Changes to a 77-residue minibinder against a DUF7351 domain protein

The target is the DUF7351 domain-containing protein from Halobacteria archaeon AArc-m2/3/4.

Target sequence: MANRRTLWYCEAITWDVCPHCAGHFDEATIDTVSVSDYPWFAAIGCESSTLVTFGLRCQRCGVSFRMPAFYYVLTRPPTIAFFHDHDIDYRSLELEYGSYSWTWETIPREDGVPVRLVIDDELLEIELDRTLETRSYRRTARE

Starting binder: MSLEEIVKKYKDDADKLYEELSKYAEERGLSDIFMKFVEAVVEYAKKFSASDFVDVLEDLEKGHINLFPVIGILLKR

Predicted complex (target, then binder):
């Protein structure tokens, strides 16, 4: 029960809605952290040594959040379609099932935030710009 | 009672931990955002060191929510 409600709060943030007051967020701050500081992310398929993170401050109430970029991209339409094509619904607890059926990594870049997701034999590469809008995406078969 | 004292006493009892944190929040007039995210993490408090969990709660109290522990819980195996 609590996990589902918390998922909804996190989802709202990825759609630019503060879960406290329904306000919008300021322009995100973009930083990197070491995965070694968060070992549970390695256990769920993170292949990178670093994670890109977003700092998001609500313009209305001032509450701020810090979220990893890979989680933010889960609600982008290309990512939702990618999961759907592989019979995954990120909004269900199915993310806890088959935790090794998909992997992801984030590669820091100066001018954007690339995220790579691998499910089965397919790669989704998605890039967000500095305003967290989807700049581009590409799906390719893996060997 | 301080966050440190609450966590040290009740870290292994999620229901009691929730109750005590609710009293802590009410006594201090904390925003409802505090309890929203406390609800998400209390069942998993035992997976953190006491000091790490206190750090999570102190950030929540300040309105600076690090979602990493919450997301780690949501995505666990």
């Amino acid at each position: 029960m609590a996990n589902r409600r918390t998922l909804w709060y996190c989802e709202a943030i990825t759609w630019d809605v503060c879960p406290h007051c329904a306000g919008h967020f300021d322009e995100a701050t973009i930083d990197t952290v070491s995965v070694s500081d968060y070992p549970w992310f390695a256990a769920i398929g993170c292949e990178s040594s670093t994670l890109v993170t977003f700092g998001l401050r609500c313009q209305r109430c001032g509450v701020s959040f810090r979220m990893p970029a890979f989680y933010y991209v889960l609600t982008r339409p290309p990512t939702i379609a990618f999961f759907h094509d592989h019979d995954i619904d990120y909004r269900s607890l199915e993310l806890e099932y088959g935790s090794y059926s998909w992997t992801w990594e984030t590669i820091p870049r100066e001018d954007g935030v690339p995220v790579r997701l691998v499910i089965d034999d397919e790669l989704l590469e998605i890039e967000l710009d500095r305003t967290l809008e989807t700049r581009s995406y590409r799906r390719t078969a893996r060997e | 009672m301080s966050l440190e004292e609450i966590v040290k006493k009740y870290k292994d009892d999620a229901d009691k931990l929730y109750e005590e944190l609710s009293k802590y929040a009410e006594e201090r007039g904390l925003s409802d955002i505090f309890m929203k995210f406390v609800e998400a993490v209390v069942e998993y408090a035992k997976k953190f060191s006491a000091s790490d969990f206190v750090d999570v709660l102190e950030d929540l109290e300040k309105g600076h929510i690090n979602l990493f522990p919450v997301i780690g819980i949501l995505l666990k195996r």

All structures and effects described here come from computation, not laboratory measurement.

Step 1. The binder receives His64→Glu, Asn66→Asp and Phe68→Val. His64 hydrogen-bonds to target Ser64, Asn66 grazes the target, and Phe68 fills a hydrophobic patch that includes target Tyr38, Phe41, Met67 and Pro68. Predicted affinity is much lower, and the starting design is kept. No reliable complex emerges, so the responsible change is unclear.

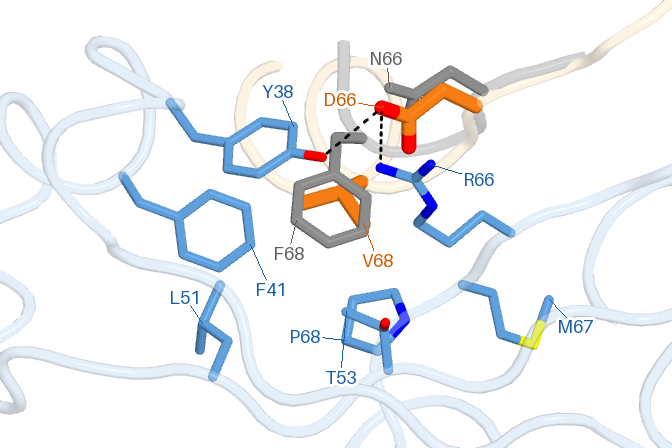
Phe68→Val and Asn66→Asp near target Tyr38, Phe41 and Arg66, with old side chains gray, new ones orange and target residues blue. These views use one predicted model apiece and draw its polar contacts as dashes; the discussion ignores those that don't recur across predictions.

Step 2. Glu39→Leu, Leu67→Thr and Leu74→Gly alter a salt bridge to target Arg5, packing on target Phe65 and Met67, and packing on target Asn3 and Thr6, respectively. The predicted effect is strongly negative. The binder's position becomes uncertain, plausibly because a charge pair and two hydrophobic side chains go at once.

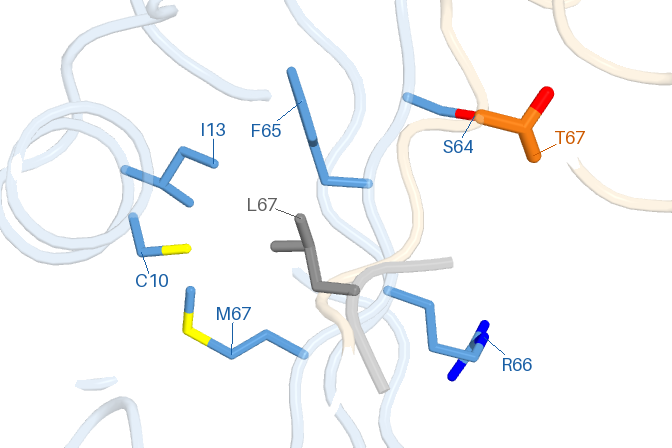
Leu67→Thr overlaid on the earlier complex, near target Phe65 and Met67.

Step 3. Val54→Ala changes a residue without lasting target contact, and Phe68→Pro one in the hydrophobic patch. This variant is expected to be a much weaker binder and has no dependable placement. Proline lacks an amide hydrogen and may disrupt the backbone hydrogen bond from position 68 to target Trp40.

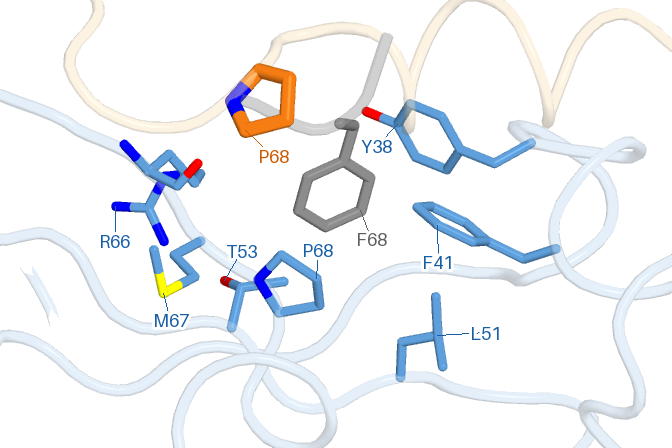
Phe68→Pro overlaid on the earlier complex, among target Tyr38, Phe41 and Pro68.

Step 4. The changes are Lys36→Pro, Phe37→Tyr and Leu67→Gly. Lys36 and Phe37 lie against target Tyr9, while Phe37 and Leu67 share target Phe65. The set is predicted to impair binding severely, leaving the interface unresolved. Proline probably distorts the binder's third helix, and glycine offers no side chain for packing.

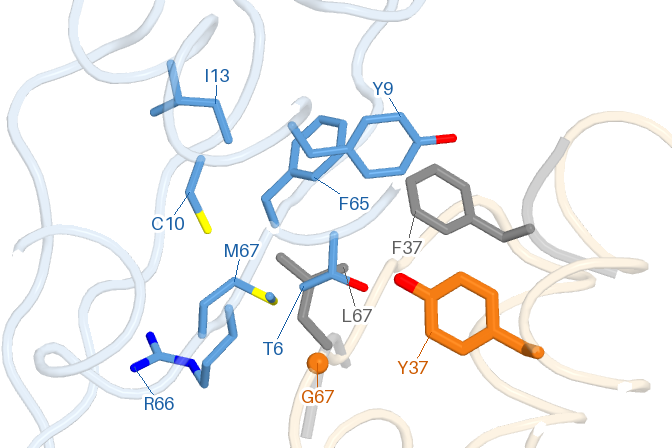
Leu67→Gly and Phe37→Tyr near target Tyr9, Phe65 and Met67.

Step 5. Lys36→Glu, Glu39→Leu and Leu67→Trp replace residues touching target Tyr9, Arg5 and Met67, respectively. Predicted affinity is lower. Glu36 hydrogen-bonds to target His20, and Trp67 extends to target Thr6, Tyr9 and Cys10. However, the Arg5 salt bridge disappears and binder Ile71 leaves target Phe41, losses that may outweigh the gains.

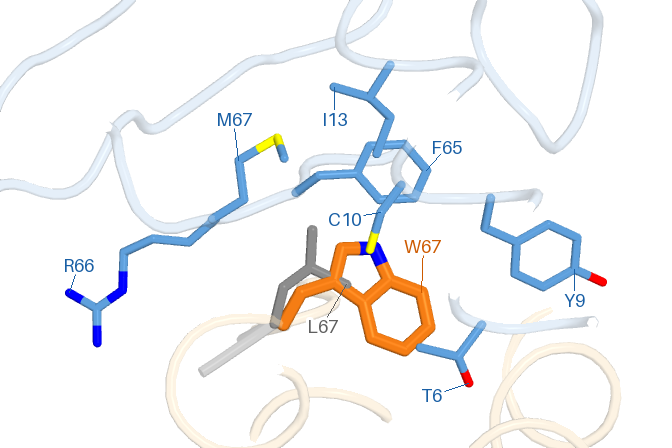
Leu67→Trp beside target Thr6, Tyr9, Cys10 and Met67.

Step 6. Asp32→Tyr and Tyr44→Met replace hydrogen-bond partners of target His20 and Asn3, while Arg77→Glu changes a residue just reaching target Glu96. The predicted effect is negative, with no trustworthy binding arrangement. Losing the Asp32 hydrogen bond or placing an acid near Glu96 could each contribute.

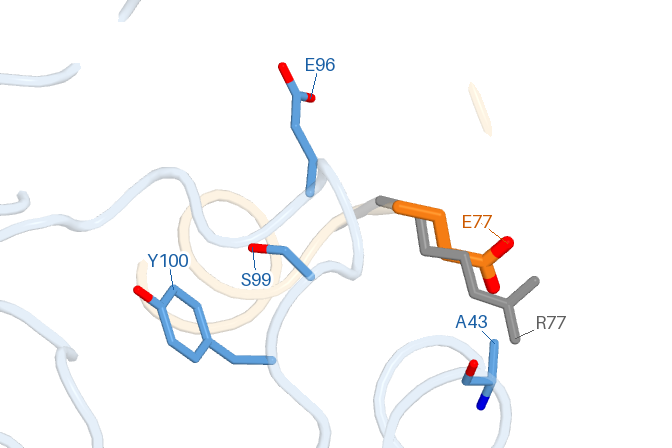
Arg77→Glu near target Glu96.

Step 7. Ile33→Val and Phe37→Ile shrink two helix residues, the first resting on target His20 and Val63, the second on target Tyr9 and Phe65. A weaker binder is expected, and the starting design remains the best so far. The complex is poorly defined, perhaps because shortening both neighbors loosens their packing.

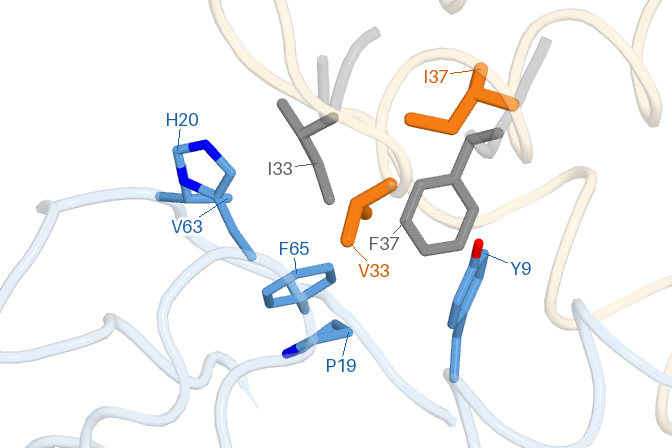
Ile33→Val and Phe37→Ile overlaid on the earlier complex, near target Tyr9, His20 and Phe65.

Step 8. Phe48→His, Phe68→Val and Pro69→Lys come together. Phe48 makes no stable target contact, Phe68 occupies the hydrophobic patch, and Pro69 brushes target Trp40. Predicted affinity is higher, and all three are carried forward. Val68 retains the core of the patch, binder His64 gains contacts with the target's Ser64 backbone and Phe65, and binder Ile71 reaches target Leu95. His48 and Lys69 add little direct contact, and binder Lys36 loses its hold on target Tyr9. The binder may seat better overall, though no single change can be credited. Val68 is evidently tolerated, so it alone is unlikely to explain step 1.

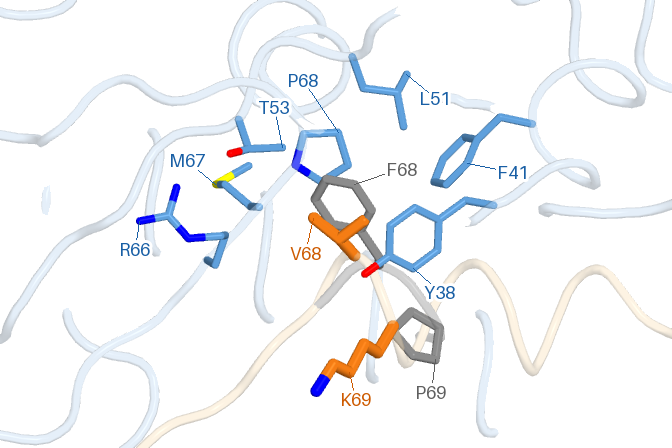
Phe68→Val and Pro69→Lys near target Tyr38, Phe41 and Pro68.

Step 9. His64→Leu and Ile65→Ser alter the short binder strand that pairs with target residues Ser64 to Arg66, where both side chains touch Phe65. Against the best design so far, predicted affinity is far lower, and no convincing complex forms. Leucine cannot reproduce histidine's side-chain hydrogen bonding, and serine probably covers Phe65 poorly.

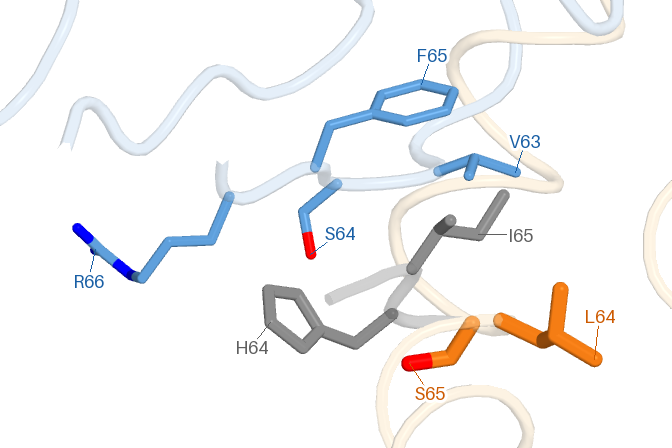
His64→Leu and Ile65→Ser overlaid on the earlier complex, along target Val63 to Arg66.

Step 10. Ala50→Glu and Phe53→Leu change residues with no persistent target contact, and Asn66→Asp one that skims target Arg66. The combination is predicted to improve binding and becomes the best design so far. Asp66 forms a salt bridge with Arg66, a likely but not isolated cause, although binder Lys69 also sits near that positive charge. Binder Leu74 and Lys76 gain backbone hydrogen bonds to target Asn3 and Leu95. With Asp66 also tolerated, suspicion for step 1 falls on His64→Glu.

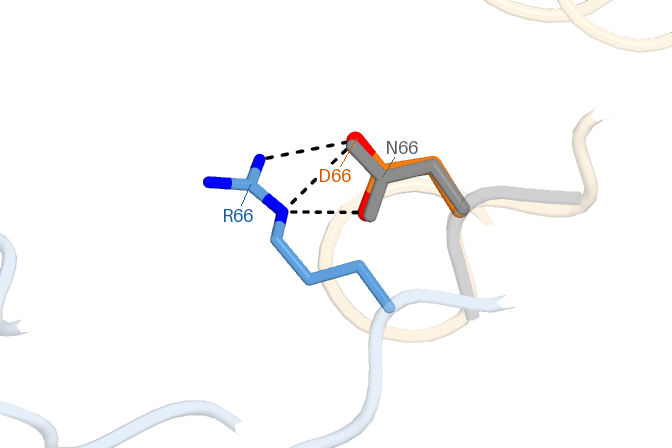
Asn66→Asp beside target Arg66.

Step 11. Phe37→His replaces a ring lying on target Tyr9, and Leu75→Pro a side chain touching target Ile44 and Leu95 to Tyr97. The predicted effect is negative. His37 hydrogen-bonds to target Tyr9 and His20, but Pro75 contacts only target Trp40, and binder Leu74 loses its backbone bond to target Asn3. The new polar contacts apparently do not repay the losses near the binder's C-terminus.

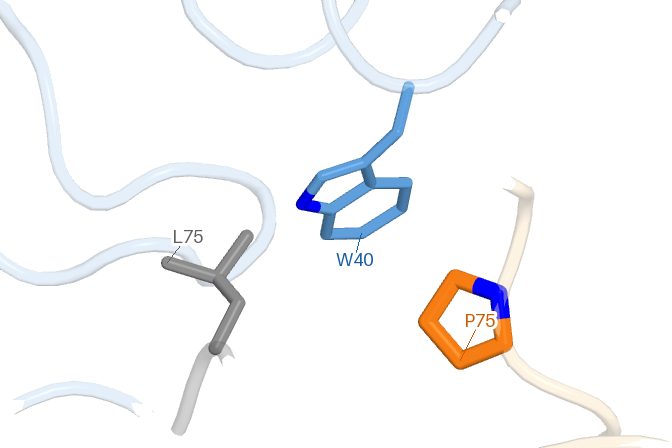
Leu75→Pro near target Trp40, with the old binder overlaid on the new complex.

Step 12. His64→Gln, Val68→Gln and Val70→Ser affect, in turn, hydrogen bonds to target Ser64, the hydrophobic patch and a marginal contact with target Thr6. The variant is expected to be a far weaker binder, and its placement is unreliable. A polar amide probably suits the patch poorly, and glutamine may not match histidine's geometry.

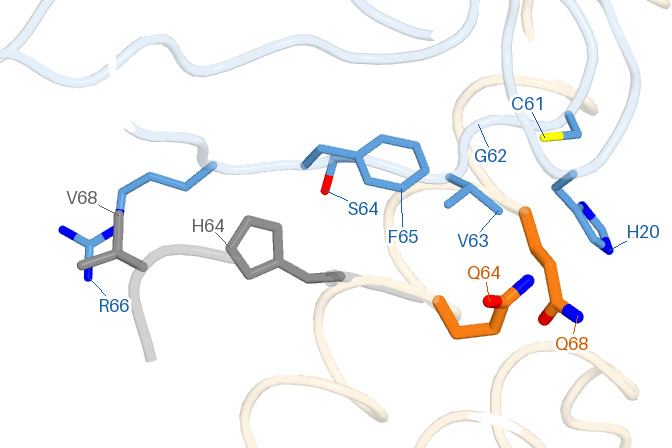
Val68→Gln and His64→Gln overlaid on the earlier complex, near target Ser64, Phe65 and Arg66.

Step 13. Ser31→Leu changes a loop residue at the edge of target His20, and Val41→Ile a helix residue without steady target contact. Predicted affinity is higher, and both join the best design so far. Leu31 now lies against the His20 ring. That added nonpolar contact is a plausible cause, though Ile41 could help from within the binder.

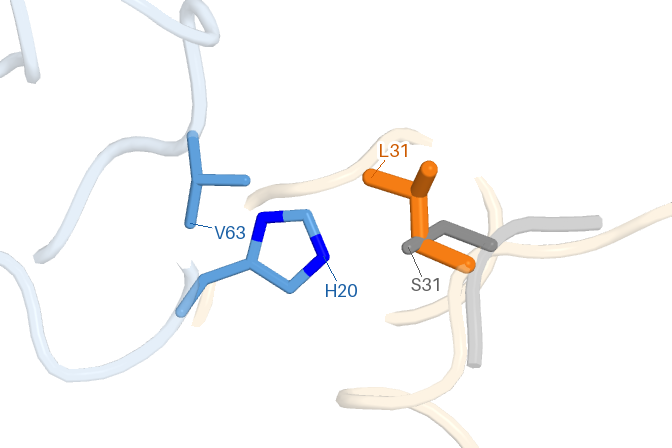
Ser31→Leu near target His20 and Val63.

Step 14. The changes are Lys36→Asp, Val68→Tyr and Leu74→Asn. Lys36 lightly contacts target Arg5 and Tyr9, Val68 sits in the patch, and Leu74 meets target Asn3 and Thr6. Together they are predicted to impair binding greatly. Asp36 hydrogen-bonds to Tyr9 and Tyr68 reaches target Val33, but Asn74 hardly engages the target. The salt bridges to target Arg5 and Arg66 both vanish, suggesting a costly shift of the interface.

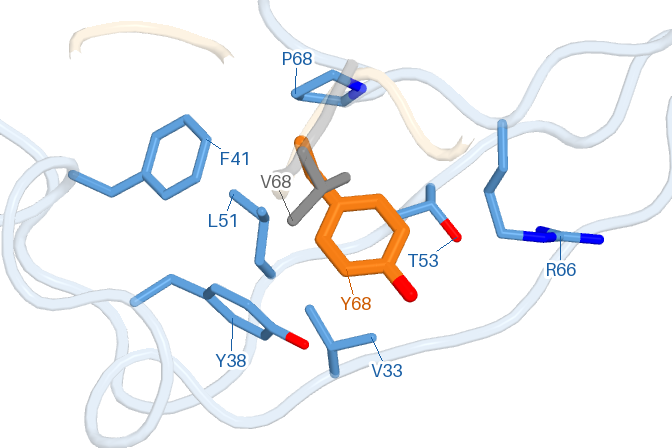
Val68→Tyr among target Val33, Tyr38, Phe41 and Arg66.

Step 15. Phe37→Ile and Val68→Leu replace residues packed on target Tyr9 and in the patch, respectively. Predicted affinity is essentially unchanged, and neither is adopted. Leu68 keeps valine's contacts and adds target Thr53, whereas Ile37 leaves Tyr9, which binder Lys36 now covers. Gains and losses may cancel. The tolerance of Ile37 here hints that Ile33→Val mattered in step 7.

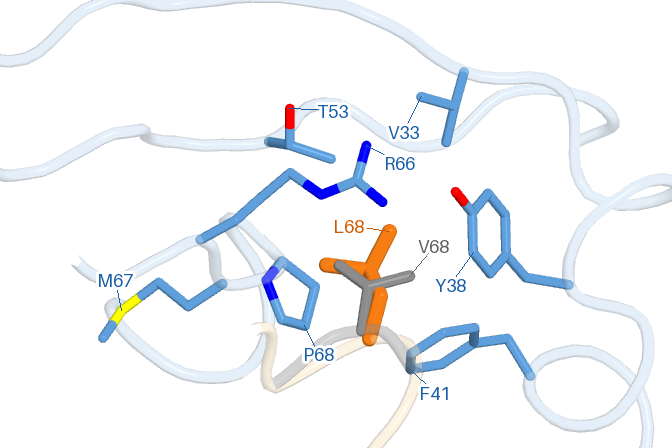
Val68→Leu among target Tyr38, Phe41, Thr53 and Pro68.

Step 16. Lys36→Arg, Phe37→Met and Val70→Ala alter residues facing target Arg5, Thr6 and Tyr9, of which only Phe37 packs firmly. The predicted effect is strongly negative, and the complex cannot be modelled with certainty. The few original contacts do not explain so large a loss.

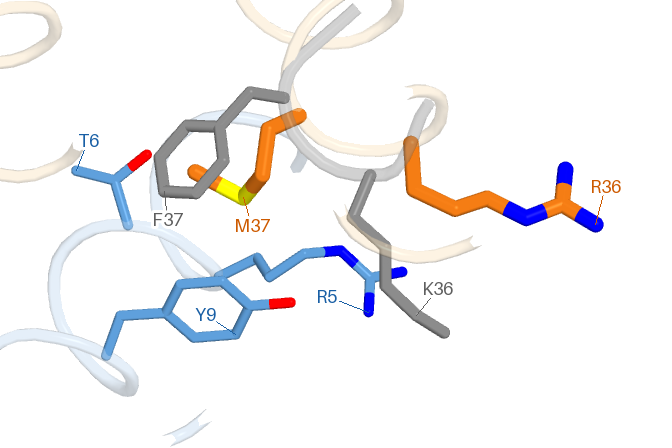
Lys36→Arg and Phe37→Met overlaid on the earlier complex, near target Arg5, Thr6 and Tyr9.

Step 17. Leu31→Ala, Phe37→Trp and Tyr44→Glu change residues that rest on target His20, rest on target Tyr9 and graze target Asn3, respectively. The predicted effect is neutral, so the best design so far stands. Ala31 and Glu44 make no lasting target contact, while Trp37 spreads over target Arg5, Thr6 and Tyr9. The larger ring may offset the packing lost at His20.

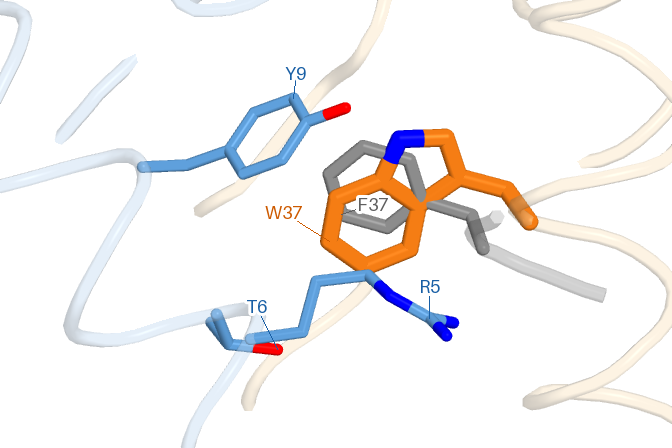
Phe37→Trp against target Arg5, Thr6 and Tyr9.

Step 18. His64→Ile, Asp66→Trp and Leu74→Thr replace the partners of target Ser64, Arg66 and Thr6, respectively. A much weaker binder is expected, with no well-defined complex. Removing both side-chain hydrogen bonding and a salt bridge from the paired strand is a likely reason.

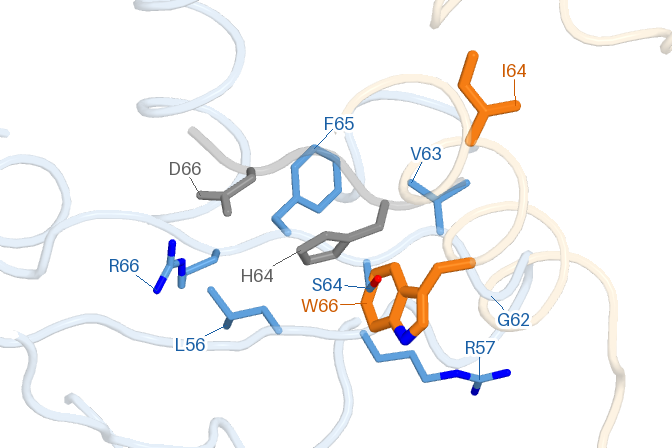
Asp66→Trp and His64→Ile overlaid on the earlier complex, near target Ser64, Phe65 and Arg66.

Step 19. Phe37→Tyr adds a hydroxyl to the ring on target Tyr9, and Leu74→Val shortens the side chain on target Thr6. The pair is predicted to impair binding and is not kept. Tyr37 hydrogen-bonds to Thr6, while Val74 packs on target Ala2 and Asn3 instead. Binder Leu31 and Ile33 lose target His20 and Tyr9, respectively, which may cost more than the new bond provides.

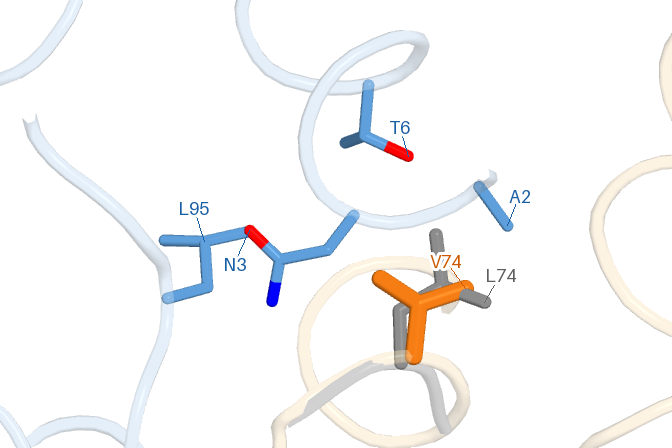
Leu74→Val near target Ala2, Asn3 and Thr6.

The best design overall comes from step 13. It carries Ser31→Leu, Val41→Ile, Phe48→His, Ala50→Glu, Phe53→Leu, Asn66→Asp, Phe68→Val and Pro69→Lys. Its predicted affinity is far higher than that of the starting binder, and its interface is modelled with confidence.

Final binder: MSLEEIVKKYKDDADKLYEELSKYAEERGLLDIFMKFVEAIVEYAKKHSESDLVDVLEDLEKGHIDLVKVIGILLKR

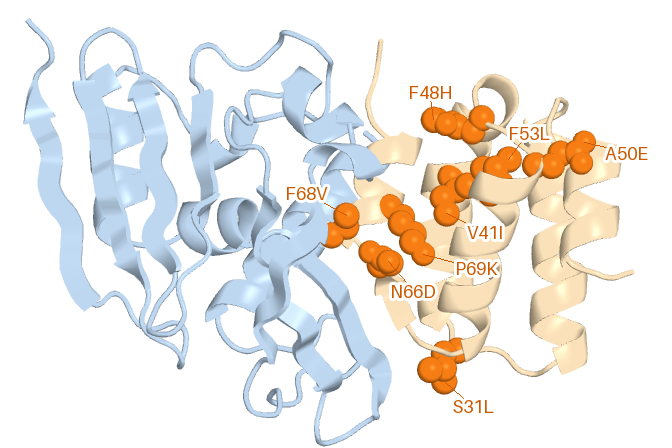
The final complex, with the target pale blue, the binder pale orange and side chains that differ from the start as orange spheres.

The predictions favor a binder strand paired with target Ser64 to Arg66, with histidine at binder position 64, a hydrophobic residue at 65 and aspartate at 66 facing the arginine. Beyond the strand, they favor leucine at 67 against target Met67, a nonpolar residue such as valine or leucine at 68 in the Tyr38 and Phe41 patch, and Ile71, Leu74 and Leu75 for further packing. In the other contact region, binder Leu31, Asp32 and Ile33 surround target His20, Phe37 covers target Tyr9, and Glu39 pairs with target Arg5. Position 37 accepts isoleucine or tryptophan in some combinations.

Because changes always came in groups, individual preferences remain inferences. The predictions argue against replacing binder His64, shortening Leu67 or Leu74, placing proline or a polar side chain at 68, introducing proline at 36 or 75, and giving up the salt bridges to the target's Arg5 and Arg66.